Designing a helical minibinder against a RimM PRC barrel domain

The site poses a mixed chemical problem: aromatic and aliphatic side chains on its strands need covering, while neighbouring loops present prolines, a leucine and charges of both signs. The target is the ribosome maturation factor RimM PRC barrel domain-containing protein from Atopobiaceae, and the binder has 84 residues.

Target sequence: MDRYRIIASVDKPRGAKGGVVCCPVDGLPLLLQPGMALWIVPPTLRGPRQVEVRSTKDGPRGQQVRLSGIDDLSAAEKIAGRYLLAREADLPGDLLLHDPQALVGLKVVDATLGDLGSISAVMSGPAQDVWEIQGPYGTVLVPAVSEFLVQADDDLITMDLPSGLVEASR

Starting binder: GLSPEGRASQERRYRETLTSLVTNLIYIENRLDELIELKYDPEYIAISDKIDALYDAVDRGEDPDEVDRRIQRLGVRNEAFRNR

Predicted complex (target, then binder):
Amino acid sequence: MDRYRIIASVDKPRGAKGGVVCCPVDGLPLLLQPGMALWIVPPTLRGPRQVEVRSTKDGPRGQQVRLSGIDDLSAAEKIAGRYLLAREADLPGDLLLHDPQALVGLKVVDATLGDLGSISAVMSGPAQDVWEIQGPYGTVLVPAVSEFLVQADDDLITMDLPSGLVEASR
Amino acid sequence: GLSPEGRASQERRYRETLTSLVTNLIYIENRLDELIELKYDPEYIAISDKIDALYDAVDRGEDPDEVDRRIQRLGVRNEAFRNR
């Protein structure tokens, strides 16, 4: 069964030809890309339930987008205030590494050290995000970078951390 | 009135509910679409009509627990149809 996630809200219409302004939810980055399949939730009775992103223009607070089947101001007005649901498989593979809602509570296992515990927080840093992990080594801070990631499942993250990193972060 | 933190939390729970209901409807719809050769079968049509009615119930904001129970029953019905 595919996993889905709401990634943006439709804030308001933009222009006369069906454009909309979309804002990310839950602190997510700007994720809408041409060709992406999306579901409008809650679904409209007389409009498309599934749309495709035709074009995007990034701005400081969101994206101006054109969506298939949303071709005039009336159609755009009907979806204003609704959300855009995406299939997780269509999102960047490293998105999980930075999302506190997906990460907090997940168990982390290191290829060498074994059980590190569970993620308690995702902290923003100037160069990268950092995971705070509470477990048998105490509080451990791990850089959220794909280079250390071996595998991420729904309930478990497997890492291959550089030697000494856990000891230094304690 | 709720605080800003309380409103944000309530909205996040609402989005989680929408995601759960719509994900299950998408799944049922995809499973029925695998049987497109049977699109003129009265049971196919009945299940398709109920999928549409449940999308409408989500849009109207009907009680999510009741809508979820209806979705689960339709899923069982769809799988029984597949196994005929």

Every structure and every effect on binding described here comes from computation, with no experiment behind it.

Binder helix 1 lies across the target's strand residues Y4, I6, W39, V41, Y83 and L85, while helix 2 meets its loop residues P43, L45 and R49. All replacements are in the binder. Each mutant is built from and compared with the reference, the best design so far.

For Y27F+Y55L+D56Q, predicted binding is greatly weakened relative to the reference. In the starting design, Y27 rests on target M1, Y55 on target P43 and R49, and D56 on target L45. The mutant sheds a hydroxyl, an aromatic ring and a charge. It yields no dependable bound structure, so the new contacts are unknown.

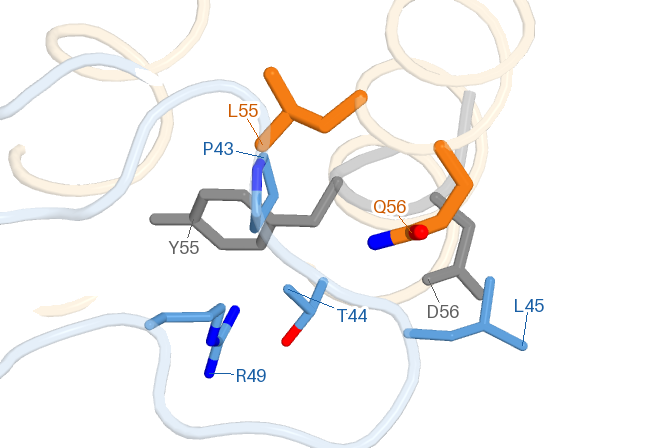
Y55L and D56Q near target P43, L45 and R49, with old side chains gray, new ones orange and target residues blue. Throughout, dashed lines are the polar contacts of just the one model drawn; some don't hold up in repeat predictions, and the text doesn't count them.

After L18I+I26Y+Y55D, predicted affinity is much lower. Binder L18 lies against target V41, P42 and Y83, and I26 against target Y4 and W39. Earlier branching at 18, extra bulk at 26 or a carboxylate in place of the ring at 55 could each spoil the fit, and the model settles on no clear complex.

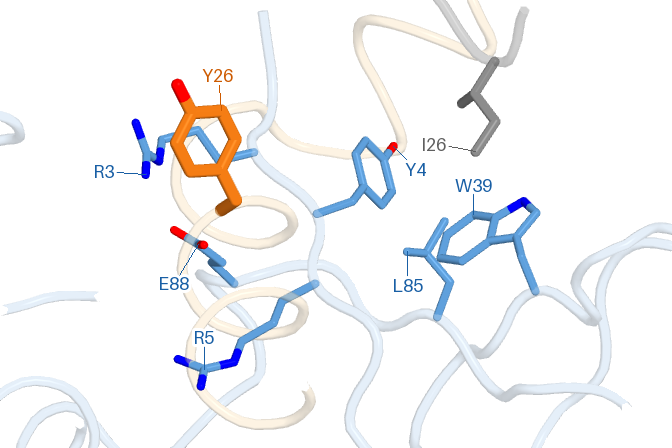
I26Y overlaid on the reference pose, near target Y4, W39 and L85.

Here is what Y27F+E29P does: it sharply lowers predicted affinity, leaving the docking uncertain. Binder E29 forms a salt bridge with target R49. Proline removes that charge and tends to disrupt a helix, which makes it a likely cause, although the hydroxyl lost at 27 may also matter.

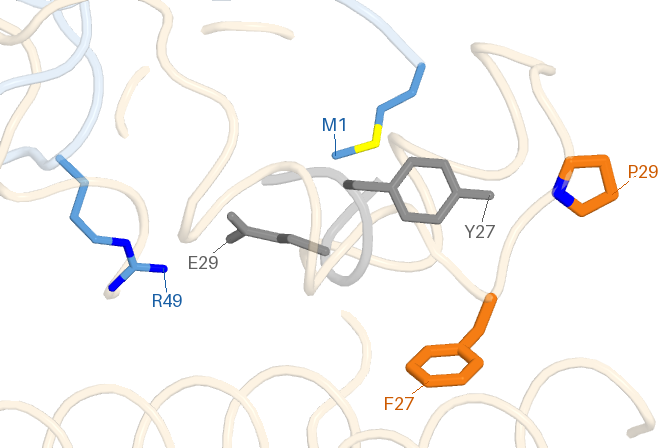
Y27F and E29P overlaid on the reference pose, with target M1 and R49.

In the model, Y55F alone renders the binder far less sticky, with no reliable placement on the target. Only a hydroxyl goes, and phenylalanine could in principle still cover target P43 and R49. The reference shows packing here but no hydrogen bond, so the contacts do not explain the size of the loss. This sensitivity may also contribute to the Y55L and Y55D results.

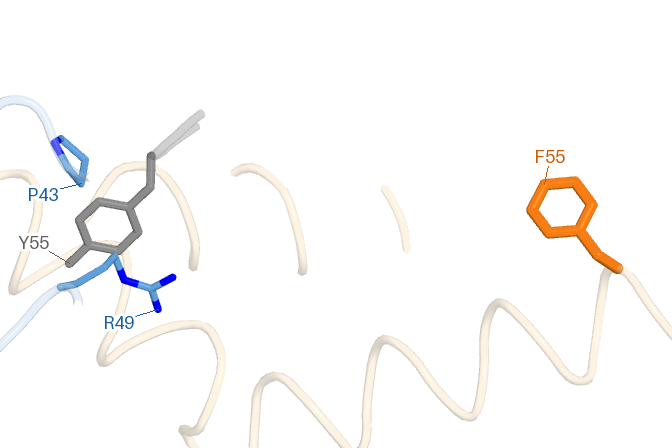
Y55F overlaid on the reference pose, beside target P43 and R49.

The computed call on R15M+N30D+E66D is much weaker binding, without a trustworthy complex. Binder R15 lies along target I6, V25 and Y83 and pairs its charge with target D26. Methionine can mimic the nonpolar stem but cannot form the salt bridge. Since binder N30 and E66 have no lasting target contact, position 15 is the main suspect.

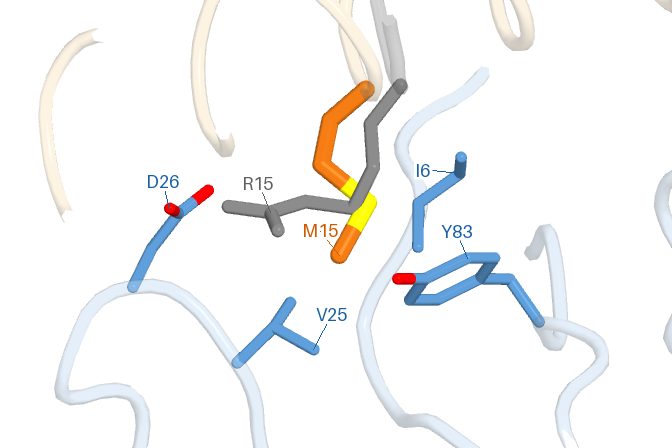
R15M among target I6, V25, D26 and Y83.

After T19M+D56Y+D59G, predicted affinity is higher, and this mutant becomes the reference. Where T19 touches only target L85, the longer M19 also reaches target R5 and I6. Y56 keeps the contact with target L45. G59 gives up the aspartate's packing on target P43 and its salt bridge to target R82, and only grazes the target's P42 and P43.

Elsewhere, binder V22 gains target P43 and binder R60 gains target L45, while binder R15 loses target V25. Removing a side chain at 59 may let the helices settle differently against the loop, but this mutant cannot apportion the credit.

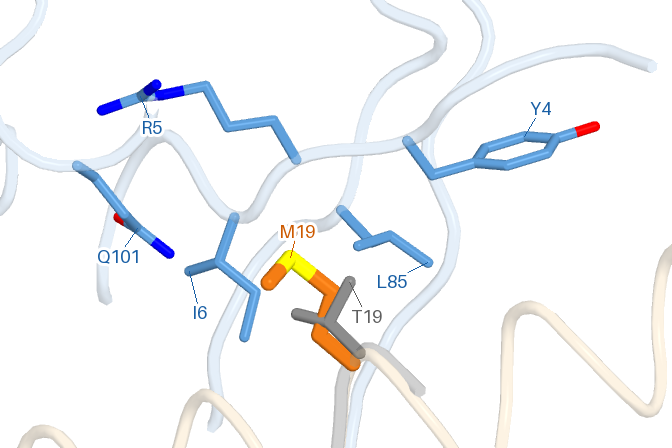
T19M near target R5, I6 and L85.

R15M+Y55F+Y56D lowers predicted affinity steeply, and no convincing complex forms. It removes the charge that pairs with target D26, repeats the hydroxyl deletion that is costly alone in the starting design, and restores aspartate beside target L45. The first two changes are plausible causes.

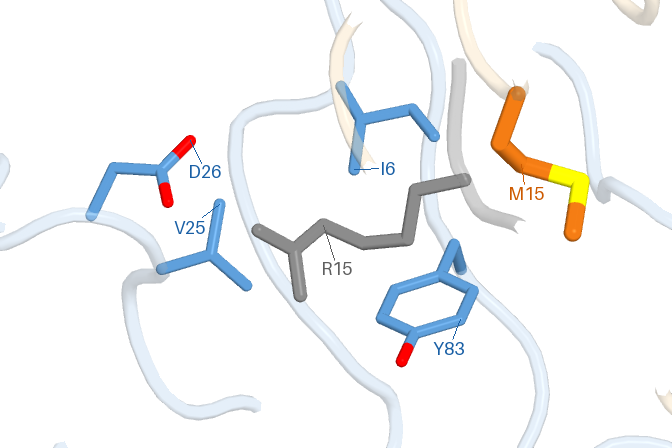
R15M beside target I6, V25, D26 and Y83.

As modelled, E11M+I26V+Y55K makes the binder much less sticky and leaves its position unresolved. Methionine cannot reproduce the hydrogen bond from binder E11 to target Y83, valine offers less surface to target Y4 and W39, and lysine would bring a positive charge toward target R49. Any of these could hurt.

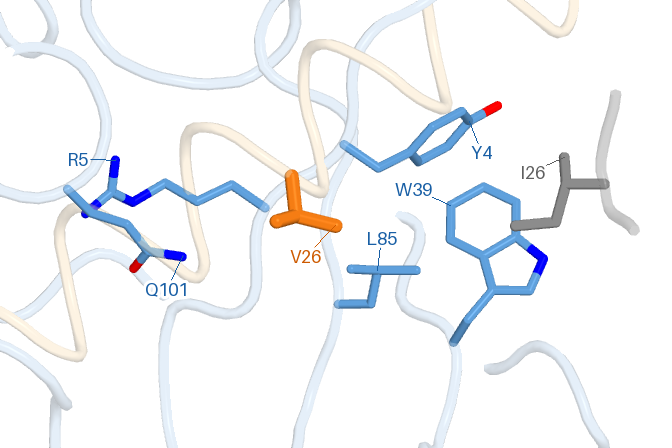
I26V overlaid on the reference pose, near target Y4, W39 and L85.

For V22F+Y55E, predicted binding is severely weakened. Binder V22 sits among target V41, P43 and L85, where a phenyl ring may be too large. Glutamate at 55 could in principle pair with target R49, but it sacrifices the ring against target P43. No firm structure emerges to test either idea.

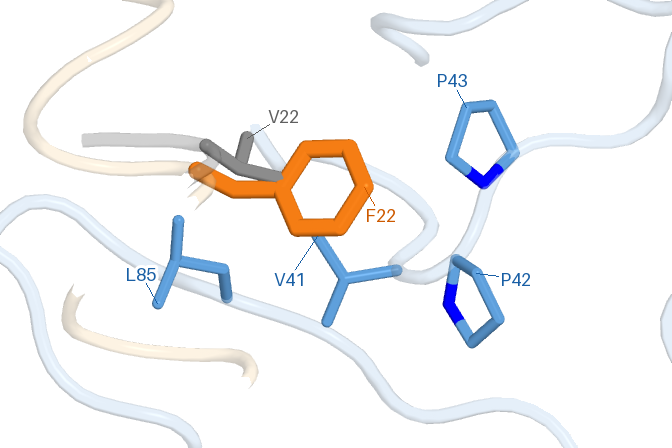
V22F among target V41, P42, P43 and L85.

After Y14I+T23L+V58F, computed affinity is far lower and the docking is again uncertain. In the reference, Y14 meets target Y83, T23 meets target Y4, and V58 meets target P43. All three new side chains are hydrophobic, which suggests that nonpolar character is not enough without a matching shape.

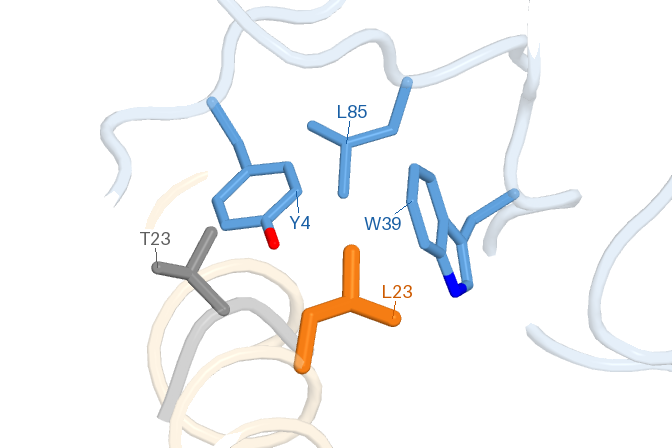
T23L overlaid on the reference pose, near target Y4, W39 and L85.

S48K+Y56D raises predicted affinity, and both replacements carry into the new reference. Neither serine nor lysine at 48 holds a steady target contact, and D56 rests against target L45 as Y56 does. The contacts do not account for the gain, though lysine's greater helix propensity might help. The result also makes D56 an unlikely cause of the loss in R15M+Y55F+Y56D.

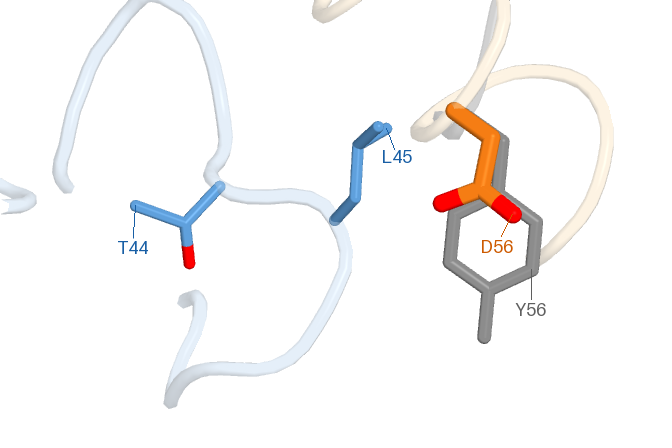
Y56D beside target T44 and L45.

In the model, M19T renders the binder stickier, and the reference now carries threonine again. M19 touches target R5 and L85 at this stage, whereas T19 touches only L85, and binder V22 also loses target P43. Fewer contacts thus accompany a better prediction, perhaps because a compact side chain seats more easily than a flexible one. With 19 and 56 both restored, D59G is the only survivor of the earlier triple replacement, although it is never tested alone.

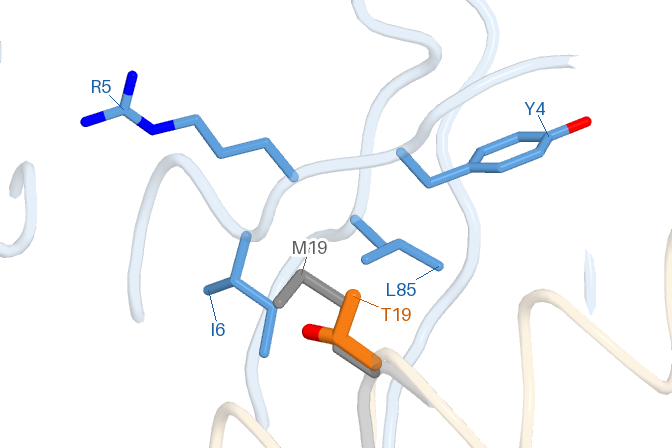
M19T near target Y4, R5, I6 and L85.

The call on R15F+L18I+I26S is a large drop in predicted binding, with no credible bound arrangement. Phenylalanine cannot pair with target D26, isoleucine reshapes the surface facing target V41 and P42, and serine withdraws most of the nonpolar cover from target Y4 and W39. Their separate costs are unknown.

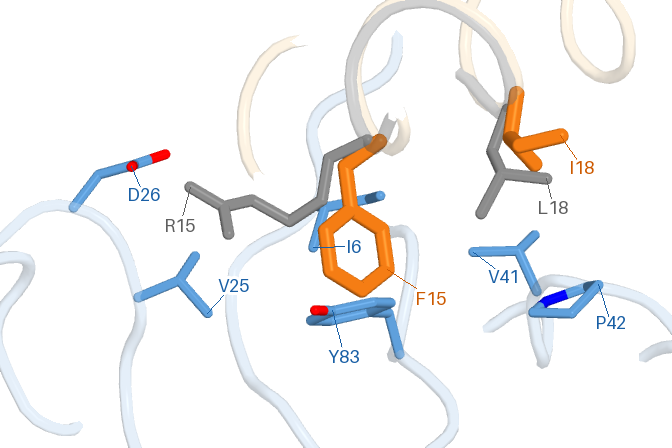
R15F and L18I overlaid on the reference pose, near target I6, D26, V41, P42 and Y83.

After A8L+Y14R+G59S, predicted affinity is lower. Position 8 has no steady target contact before or after. R14 only brushes target P42 and Y83, where Y14 lies against Y83. S59 gains a hydrogen bond to the backbone of target P43 and contacts with target P43 and L45. The lost aromatic packing may outweigh these gains, or serine may disturb the fit that glycine allows.

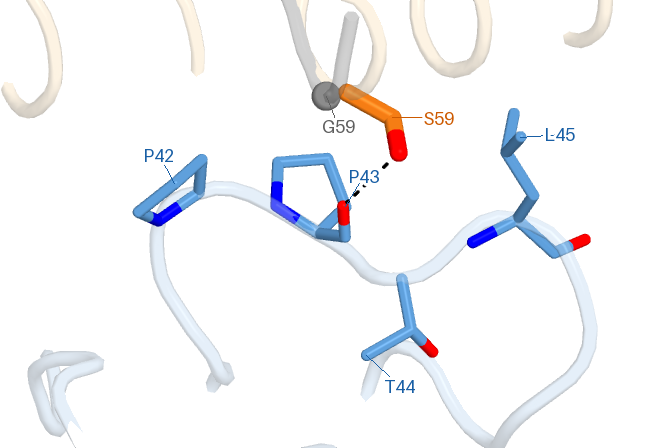
G59S beside target P42, P43, T44 and L45.

T19F+I26W+V58I cuts predicted affinity heavily and gives no well-defined complex. It enlarges the side chains facing target L85, the target's Y4 and W39 pair, and target P43, respectively. Crowding is a reasonable inference, and at 19 it would fit the preference for threonine over methionine.

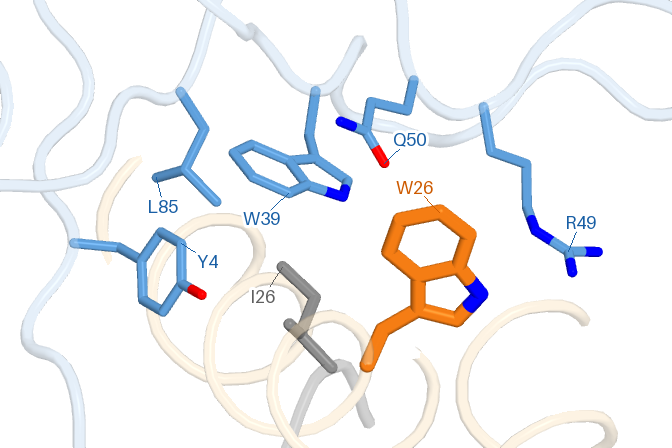
I26W overlaid on the reference pose, near target Y4, W39 and L85.

The best design overall is the reference reached with M19T. It differs from the start only by S48K+D59G, yet its predicted binding is far better and its interface is modelled with confidence.

Final binder: GLSPEGRASQERRYRETLTSLVTNLIYIENRLDELIELKYDPEYIAIKDKIDALYDAVGRGEDPDEVDRRIQRLGVRNEAFRNR

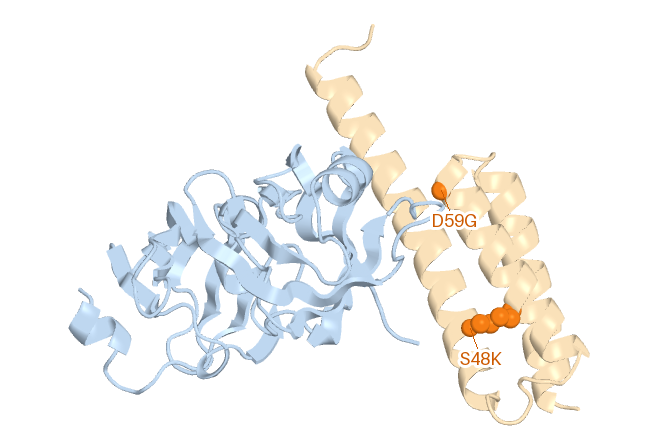
The whole final complex, with the target pale blue, the binder pale orange and side chains that differ from the start as orange spheres.

Against this target, the predictions favor compact side chains along the middle of helix 1: L18, T19, V22, T23 and I26 covering target V41, P42, L85, Y4 and W39. Around them, they favor binder E11 and Y14 on target Y83, binder Y27 on target M1, and salt bridges from binder R15 to target D26 and from binder E29 and D52 to target R49. On helix 2, they favor tyrosine at 55 against target P43 and R49, V58 on target P43, D56 on target L45, and glycine at 59, accompanied by lysine at 48.

The firmest preferences, each resting on a single replacement, are tyrosine over phenylalanine at 55 and threonine over methionine at 19. Combined mutants argue more tentatively against neutralizing R15, putting proline in helix 1, changing the size or shape of I26, and adding large rings at 19, 22 or 58.